Researcher: The target is a ketosteroid isomerase-like protein from Nocardioidaceae: MSSVTLTRYYAAVDAGDLDGAMALLAPDVRSAILLPGRAVRGEDRQALRDYLTGRGDVVRRHVPLRQTTDGDLEFVYGKVVEDEGTTTGYFLASVRIDEAGLIAAYQVAFDTELSLLPDA

The starting nanobody, numbered sequentially along its chain, is: QVQLVESGGGLVQPGGSLRLSCAASGFTFDEYVMNWVRQPPGKGLEWVSGISTNGKLKTYADSVEGRFTIIRDNDKKMVYLQMTSLKTEDTAVYYCARYKGIFQPLELKHEGQGTQVTVSS

Backbone model:
């Protein structure tokens, strides 16, 4: 089972290692973050740093549940756990990996209620 | 003295377009995240869109995503809202708002007089 760049990105983000997370992104990475009630769109790596720093002081973990790759695409289905262990929602994230091994495009959709998996 | 002056509102038919402008003065414009908020008739403030200090991160409420575009010009100290495919539920007074360090404001506010957008057949 090959490792995916997206889970390394989330691990760096969750650890507060923003420099390490940014090192996995292409400088001109484009992003779409689809959240309940709003869409967030970024045009470069700094935009994702700004998004991450602008979310406030909540401790978050991205917990991967299923993952796969297809060519230069990686997909992760997972959940977000905040502060005292509360699951706040579920996500499907997709990235394209460029020839330098960096994330060049990032999409995520997040839902606060529906888990695709039976025991959630 | 901080000033935010909104303009460009008007009466349009459903499906129409408008471009709102917000002229800013009295503060270091490029240090602030800028937002549009609106107040529909008889209701409280509703967040519409936001844009980061360098303009590269943009956020939209689901009700306007794909129809509205937020833009900023730091040299001219302007923020704009390009609105297309307008619907009657877009009827509101529109305000720009500034925030430092917060991308999704928890508490909505406004400092200017706003500009009226009315979408009616």
């Amino acid at each position: 089972m090959s490792s995916v760049t997206l889970t390394r990105y989330y691990a760096a983000v969750d650890a507060g290692d923003l420099d390490g997370a940014m090192a996995l992104l292409a400088p001109d990475v484009r992003s779409a973050i689809l959240l309940p009630g709003r869409a967030v769109r970024g045009e470069d790596r700094q935009a994702l740093r700004d998004y991450l720093t602008g979310r406030g002081d909540v401790v978050r973990r991205h917990v991967p549940l299923r993952q796969t790759t297809d060519g230069d695409l990686e997909f992760v289905y997972g959940k977000v756990v905040e502060d005292e262990g509360t699951t706040t929602g579920y996500f499907l994230a997709s990235v394209r990996i460029d020839e330098a091994g960096l994330i060049a495009a990032y999409q995520v959709a997040f839902d606060t209620e529906l888990s695709l998996l039976p025991d959630a | 003295q901080v000033q935010l002056v909104e303009s460009g509102g008007g009466l349009v038919q459903p499906g129409g377009s408008l471009r709102l402008s917000c002229a800013a003065s009295g503060f270091t414009f490029d240090e602030y995240v800028m937002n549009w908020v609106r107040q529909p008739p008889g209701k409280g403030l509703e967040w519409v869109s936001g844009i980061s200090t360098n303009g590269k991160l943009k956020t939209y409420a689901d009700s306007v995503e794909g129809r509205f575009t937020i833009i900023r010009d730091n040299d001219k100290k302007m923020v704009y809202l390009q609105m297309t495919s307008l619907k009657t539920e877009d009827t509101a007074v529109y305000y720009c708002a500034r925030y430092k360090g917060i991308f999704q404001p928890l508490e909505l506010k406004h400092e200017g007089q706003g500009t009226q957008v009315t979408v009616s057949s």

Modeller: Every structure and binding outcome here is a computed prediction, not a measurement.

Researcher: The first round is G101P, in the binder's CDR3 loop, where the glycine has no steady contact with the target. What happens?

Modeller: Computed binding goes down sharply, and the complex has no reliable pose. Proline restricts the backbone, so it may forbid a loop shape that glycine allows.

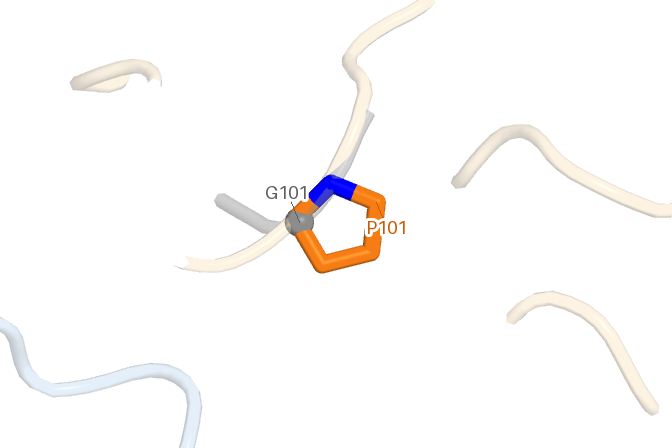
G101P is overlaid on the earlier pose, old side chain gray and new orange, with no target residues (blue in other close-ups) near enough to draw. Each close-up shows one of several predicted models, with close polar atoms joined by dashes; the text goes by what most predictions agree on, which may be fewer bonds.

Researcher: What about K56N+K58E, around CDR2? K56 lies against target E43 and D44, and the lysines make backbone hydrogen bonds to target E43 and R41, respectively.

Modeller: The modelled interaction gets much weaker, leaving no trustworthy contacts. Removing two positive charges and adding a negative one beside acidic target residues may be unfavorable, though neither substitution is isolated.

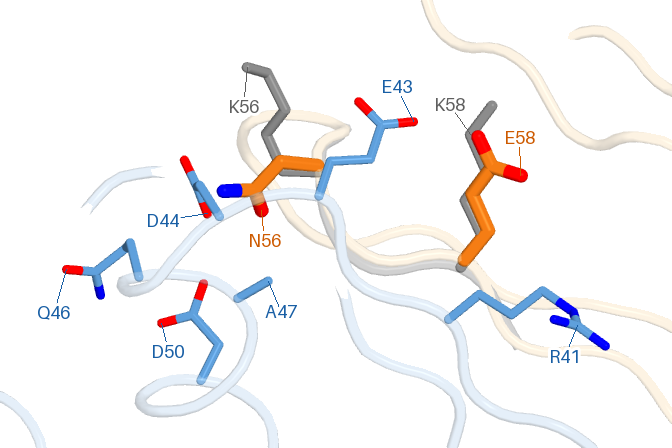
K56N+K58E is overlaid on the earlier pose, near target R41, E43 and D44.

Researcher: And F103Y+Q104W, in CDR3? F103 rests on G54 in a target helix, while Q104 only grazes target R38.

Modeller: The pair is inferior to the starting design by the score. Its placement is uncertain, but either the added hydroxyl or the bulky indole could be hard to accommodate.

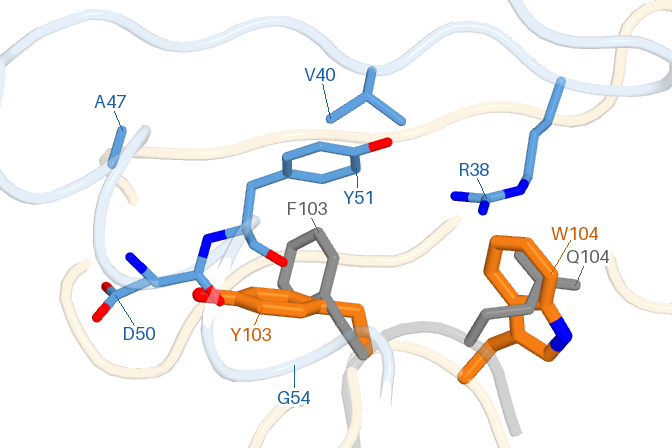
F103Y+Q104W is overlaid on the earlier pose, near target R38, Y51 and G54.

Researcher: Suppose Q104Y alone replaces that glutamine beside target R38?

Modeller: That is predicted to diminish binding greatly. No dependable pose emerges, and one possibility is that a rigid ring fits poorly here.

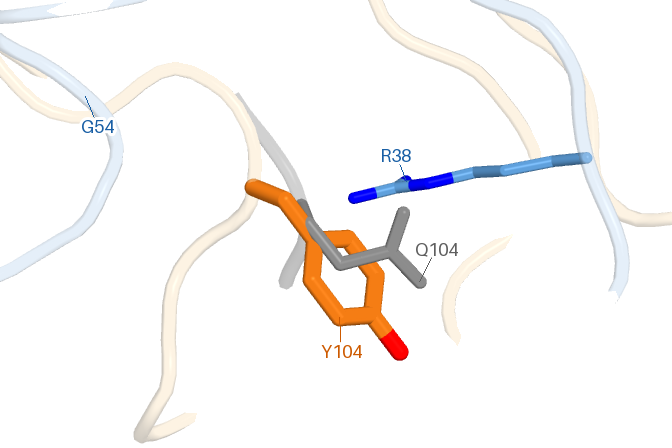
Q104Y is shown with target R38 and G54.

Researcher: How does Q104R fare at the same glancing contact?

Modeller: Computed binding goes down steeply, again without a settled pose. Repulsion from target R38 could contribute, but would not explain tyrosine. Both results fit a preference for a smaller side chain.

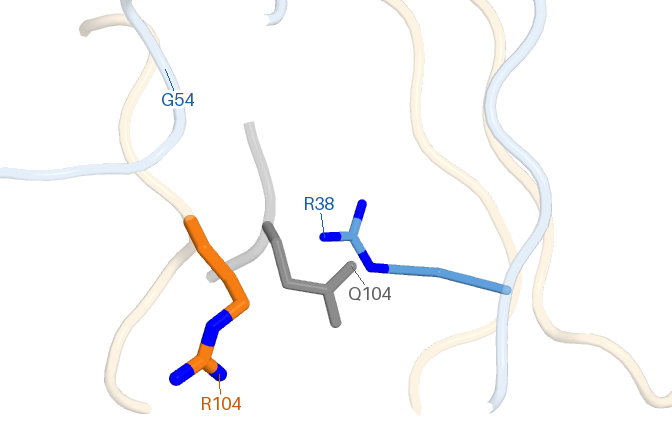
Q104R is overlaid on the earlier pose beside target R38 and G54.

Researcher: Next is L57N+G101P. Binder L57 nestles against target V40, on a strand, and A47, D50 and Y51, on a helix; G101 has no steady partner.

Modeller: This variant is far inferior by the score and cannot be placed reliably. Polar asparagine probably suits that largely hydrophobic patch poorly, but G101P is damaging alone, so the effect of L57N is unclear.

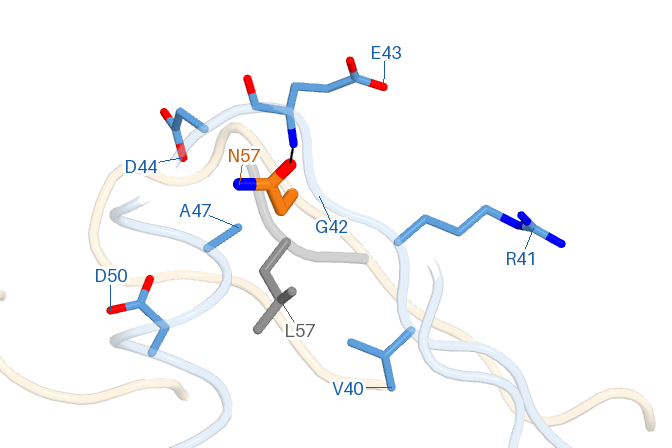
L57N is shown with target residues including V40, A47 and D50.

Researcher: K56Y+L57A changes that same leucine and the lysine lying against target E43 and D44. What follows?

Modeller: The modelled interaction gets far weaker, with no credible pose. Alanine may leave the leucine's space unfilled, and tyrosine gives up a positive charge near two acids. Either could be responsible.

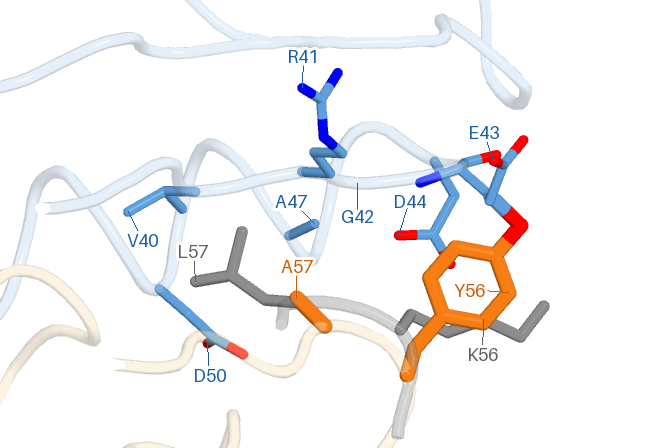
K56Y+L57A is shown with target residues including V40, E43, D44 and A47.

Researcher: What does T59I do, where the binder's threonine leans on target V40?

Modeller: It is predicted to diminish binding markedly, so the starting design remains the current lead. There is no reliable pose to explain why; threonine's small size or its hydroxyl may matter.

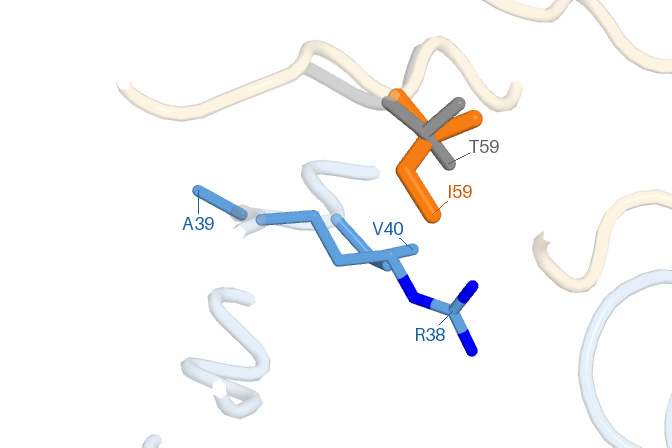
T59I is shown with target R38, A39 and V40.

Researcher: And K58M? That lysine's contact is a backbone hydrogen bond with target R41.

Modeller: Computed binding goes up, and this becomes the current lead. M58 keeps the backbone bond and now lies against target E43. Its uncharged, flexible chain plausibly settles along the glutamate's carbon atoms.

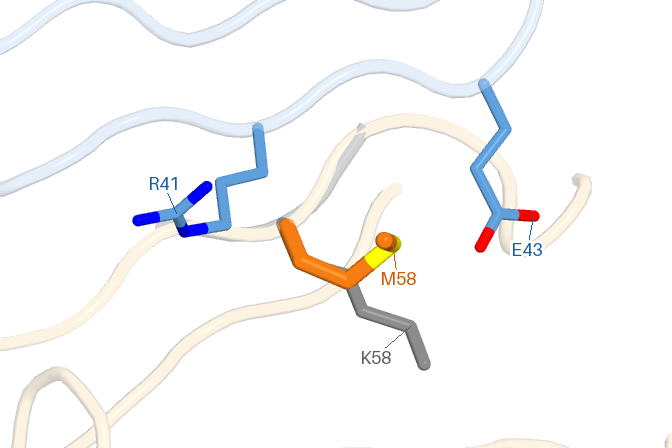
K58M is shown with target R41 and E43.

Researcher: Then comes D30S+M58K. D30, in CDR1, has no steady target contact, while M58 touches target R41 and E43.

Modeller: Against the current lead, the modelled interaction gets much weaker, so M58 stays. Lysine retains the backbone bond but loses the E43 packing, and S30 gains no partner. The lost packing probably matters, although D30S may add an indirect cost.

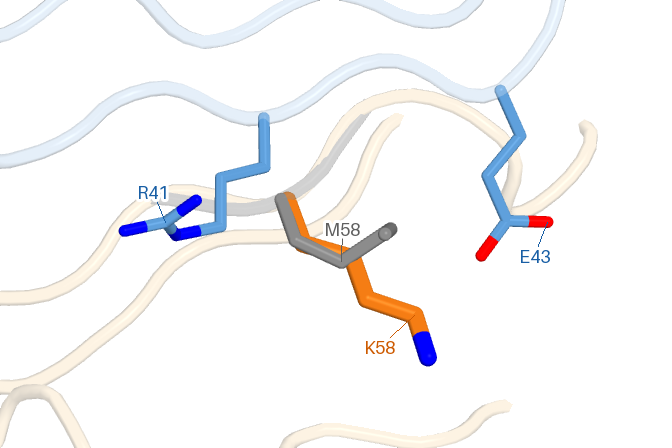
M58K is shown with target R41 and E43.

Researcher: What about M58Y+E107K? M58 has those same contacts, and E107, in CDR3, has no lasting contact with the target.

Modeller: The pair is predicted to boost binding greatly and becomes the current lead. Y58 keeps the backbone bond, lies against both target R41 and E43, and hydrogen-bonds to E43. A broad ring with a polar tip seems well suited to these long, charged side chains. K107 finds no steady partner, but its change of charge could contribute, so the credit cannot be divided.

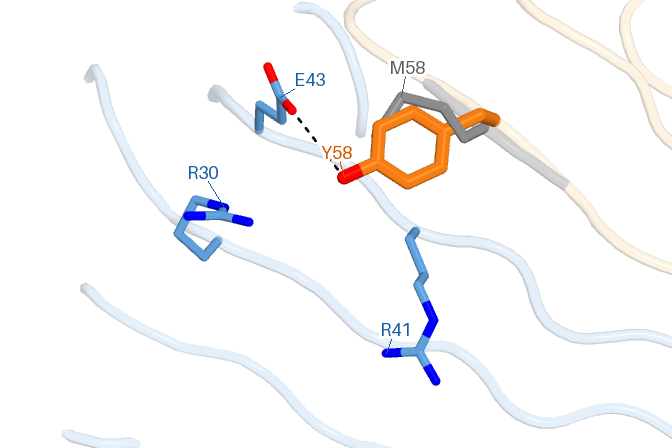
M58Y is shown with target R30, R41 and E43.

Researcher: In CDR3, I102M+P105D replaces an isoleucine that brushes target R38 and a proline with no steady contact. What is the result?

Modeller: Computed binding is about unchanged, and the current lead stays. Neither new residue engages the target steadily. Binder F103 gains contact with target V40 and loses R55, changes that may offset each other.

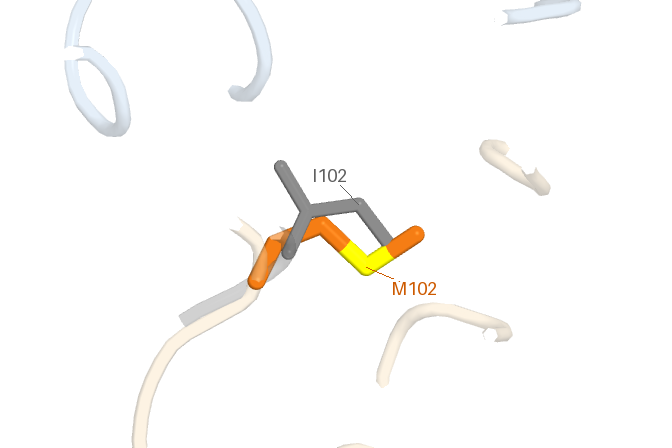
I102M is shown with no target residue close enough to draw.

Researcher: How about T59L, at the threonine touching target V40?

Modeller: It is inferior by the score. L59 still touches V40, but binder F103 loses its contact with target R38. Together with T59I, this suggests that larger hydrophobic side chains fit this position less well.

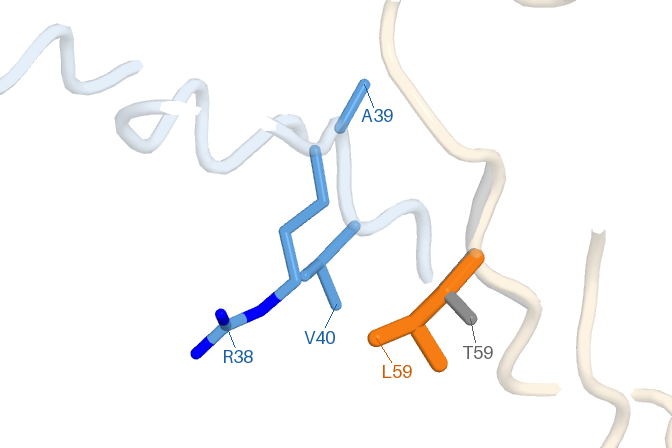
T59L is shown with target R38, A39 and V40.

Researcher: And L57Y+F103L? L57 sits against target V40, A47, D50 and Y51, and in the current lead F103 touches target R38, Y51, G54 and R55.

Modeller: Computed binding goes down a long way, and no pose is convincing. Tyrosine may crowd the space between strand and helix, while leucine may cover less surface than the phenyl ring. Their effects cannot be separated.

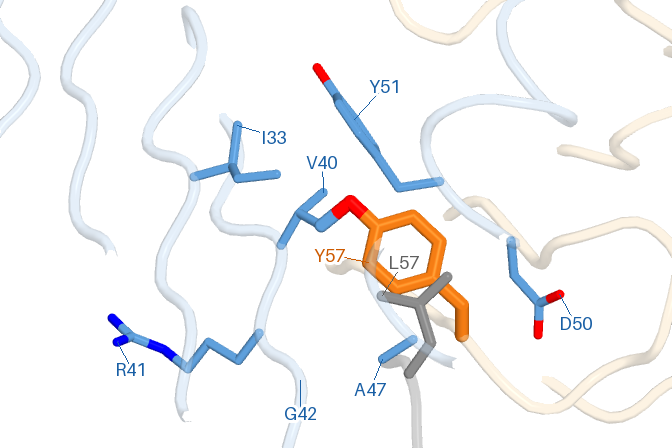
L57Y is shown with target residues including V40, A47, D50 and Y51.

Researcher: What does L57M alone do in that patch between strand and helix?

Modeller: The modelled interaction gets much weaker. M57 touches the same target residues, and binder Q104 even gains packing against target R38, so the contacts do not explain the drop. Leucine's branched shape may simply fit better.

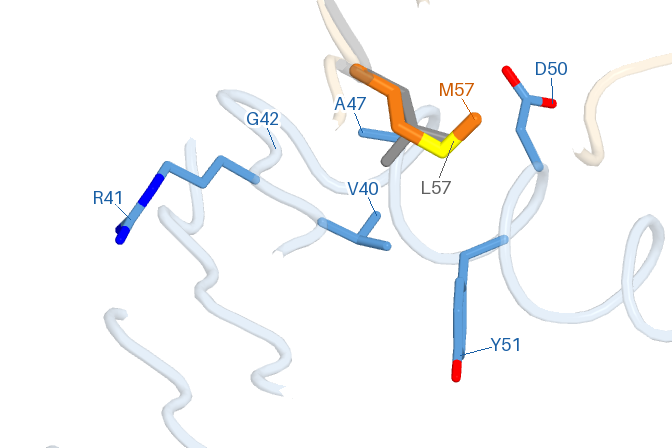
L57M is shown with target residues including V40, A47, D50 and Y51.

Researcher: Which design is best overall?

Modeller: The one carrying K58Y+E107K relative to the start. It is far superior by the score, and its interface is predicted with confidence: QVQLVESGGGLVQPGGSLRLSCAASGFTFDEYVMNWVRQPPGKGLEWVSGISTNGKLYTYADSVEGRFTIIRDNDKKMVYLQMTSLKTEDTAVYYCARYKGIFQPLKLKHEGQGTQVTVSS

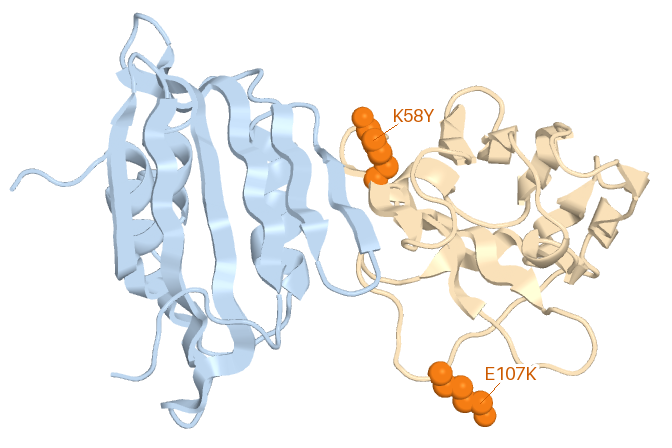
The whole complex shows the target in pale blue and the binder in pale orange, with K58Y+E107K as orange spheres.

Researcher: What does this target want from a binder?

Modeller: The predictions favor backbone pairing along the target's stretch from G37 to E43, made by binder K56, Y58, Y60 and D62. Salt bridges join binder K56 to target E43 and binder E65 to target R41, while binder W47 rests against target R38. W47, Y60, D62 and E65 are never varied, so their preferences are unknown.

Among the binder side chains tried, the predictions favor leucine at 57 between strand and helix, small polar threonine at 59, and glutamine at 104, which hydrogen-bonds to target R38. Position 58 appears to want a side chain that packs against target E43, with tyrosine, alongside E107K, doing best. Lysine at 56 and phenylalanine at 103 look worth keeping, though they change only in pairs.

The predictions argue against proline at 101, larger hydrophobic residues at 59, bulkier residues at 104, and even a mild replacement of L57.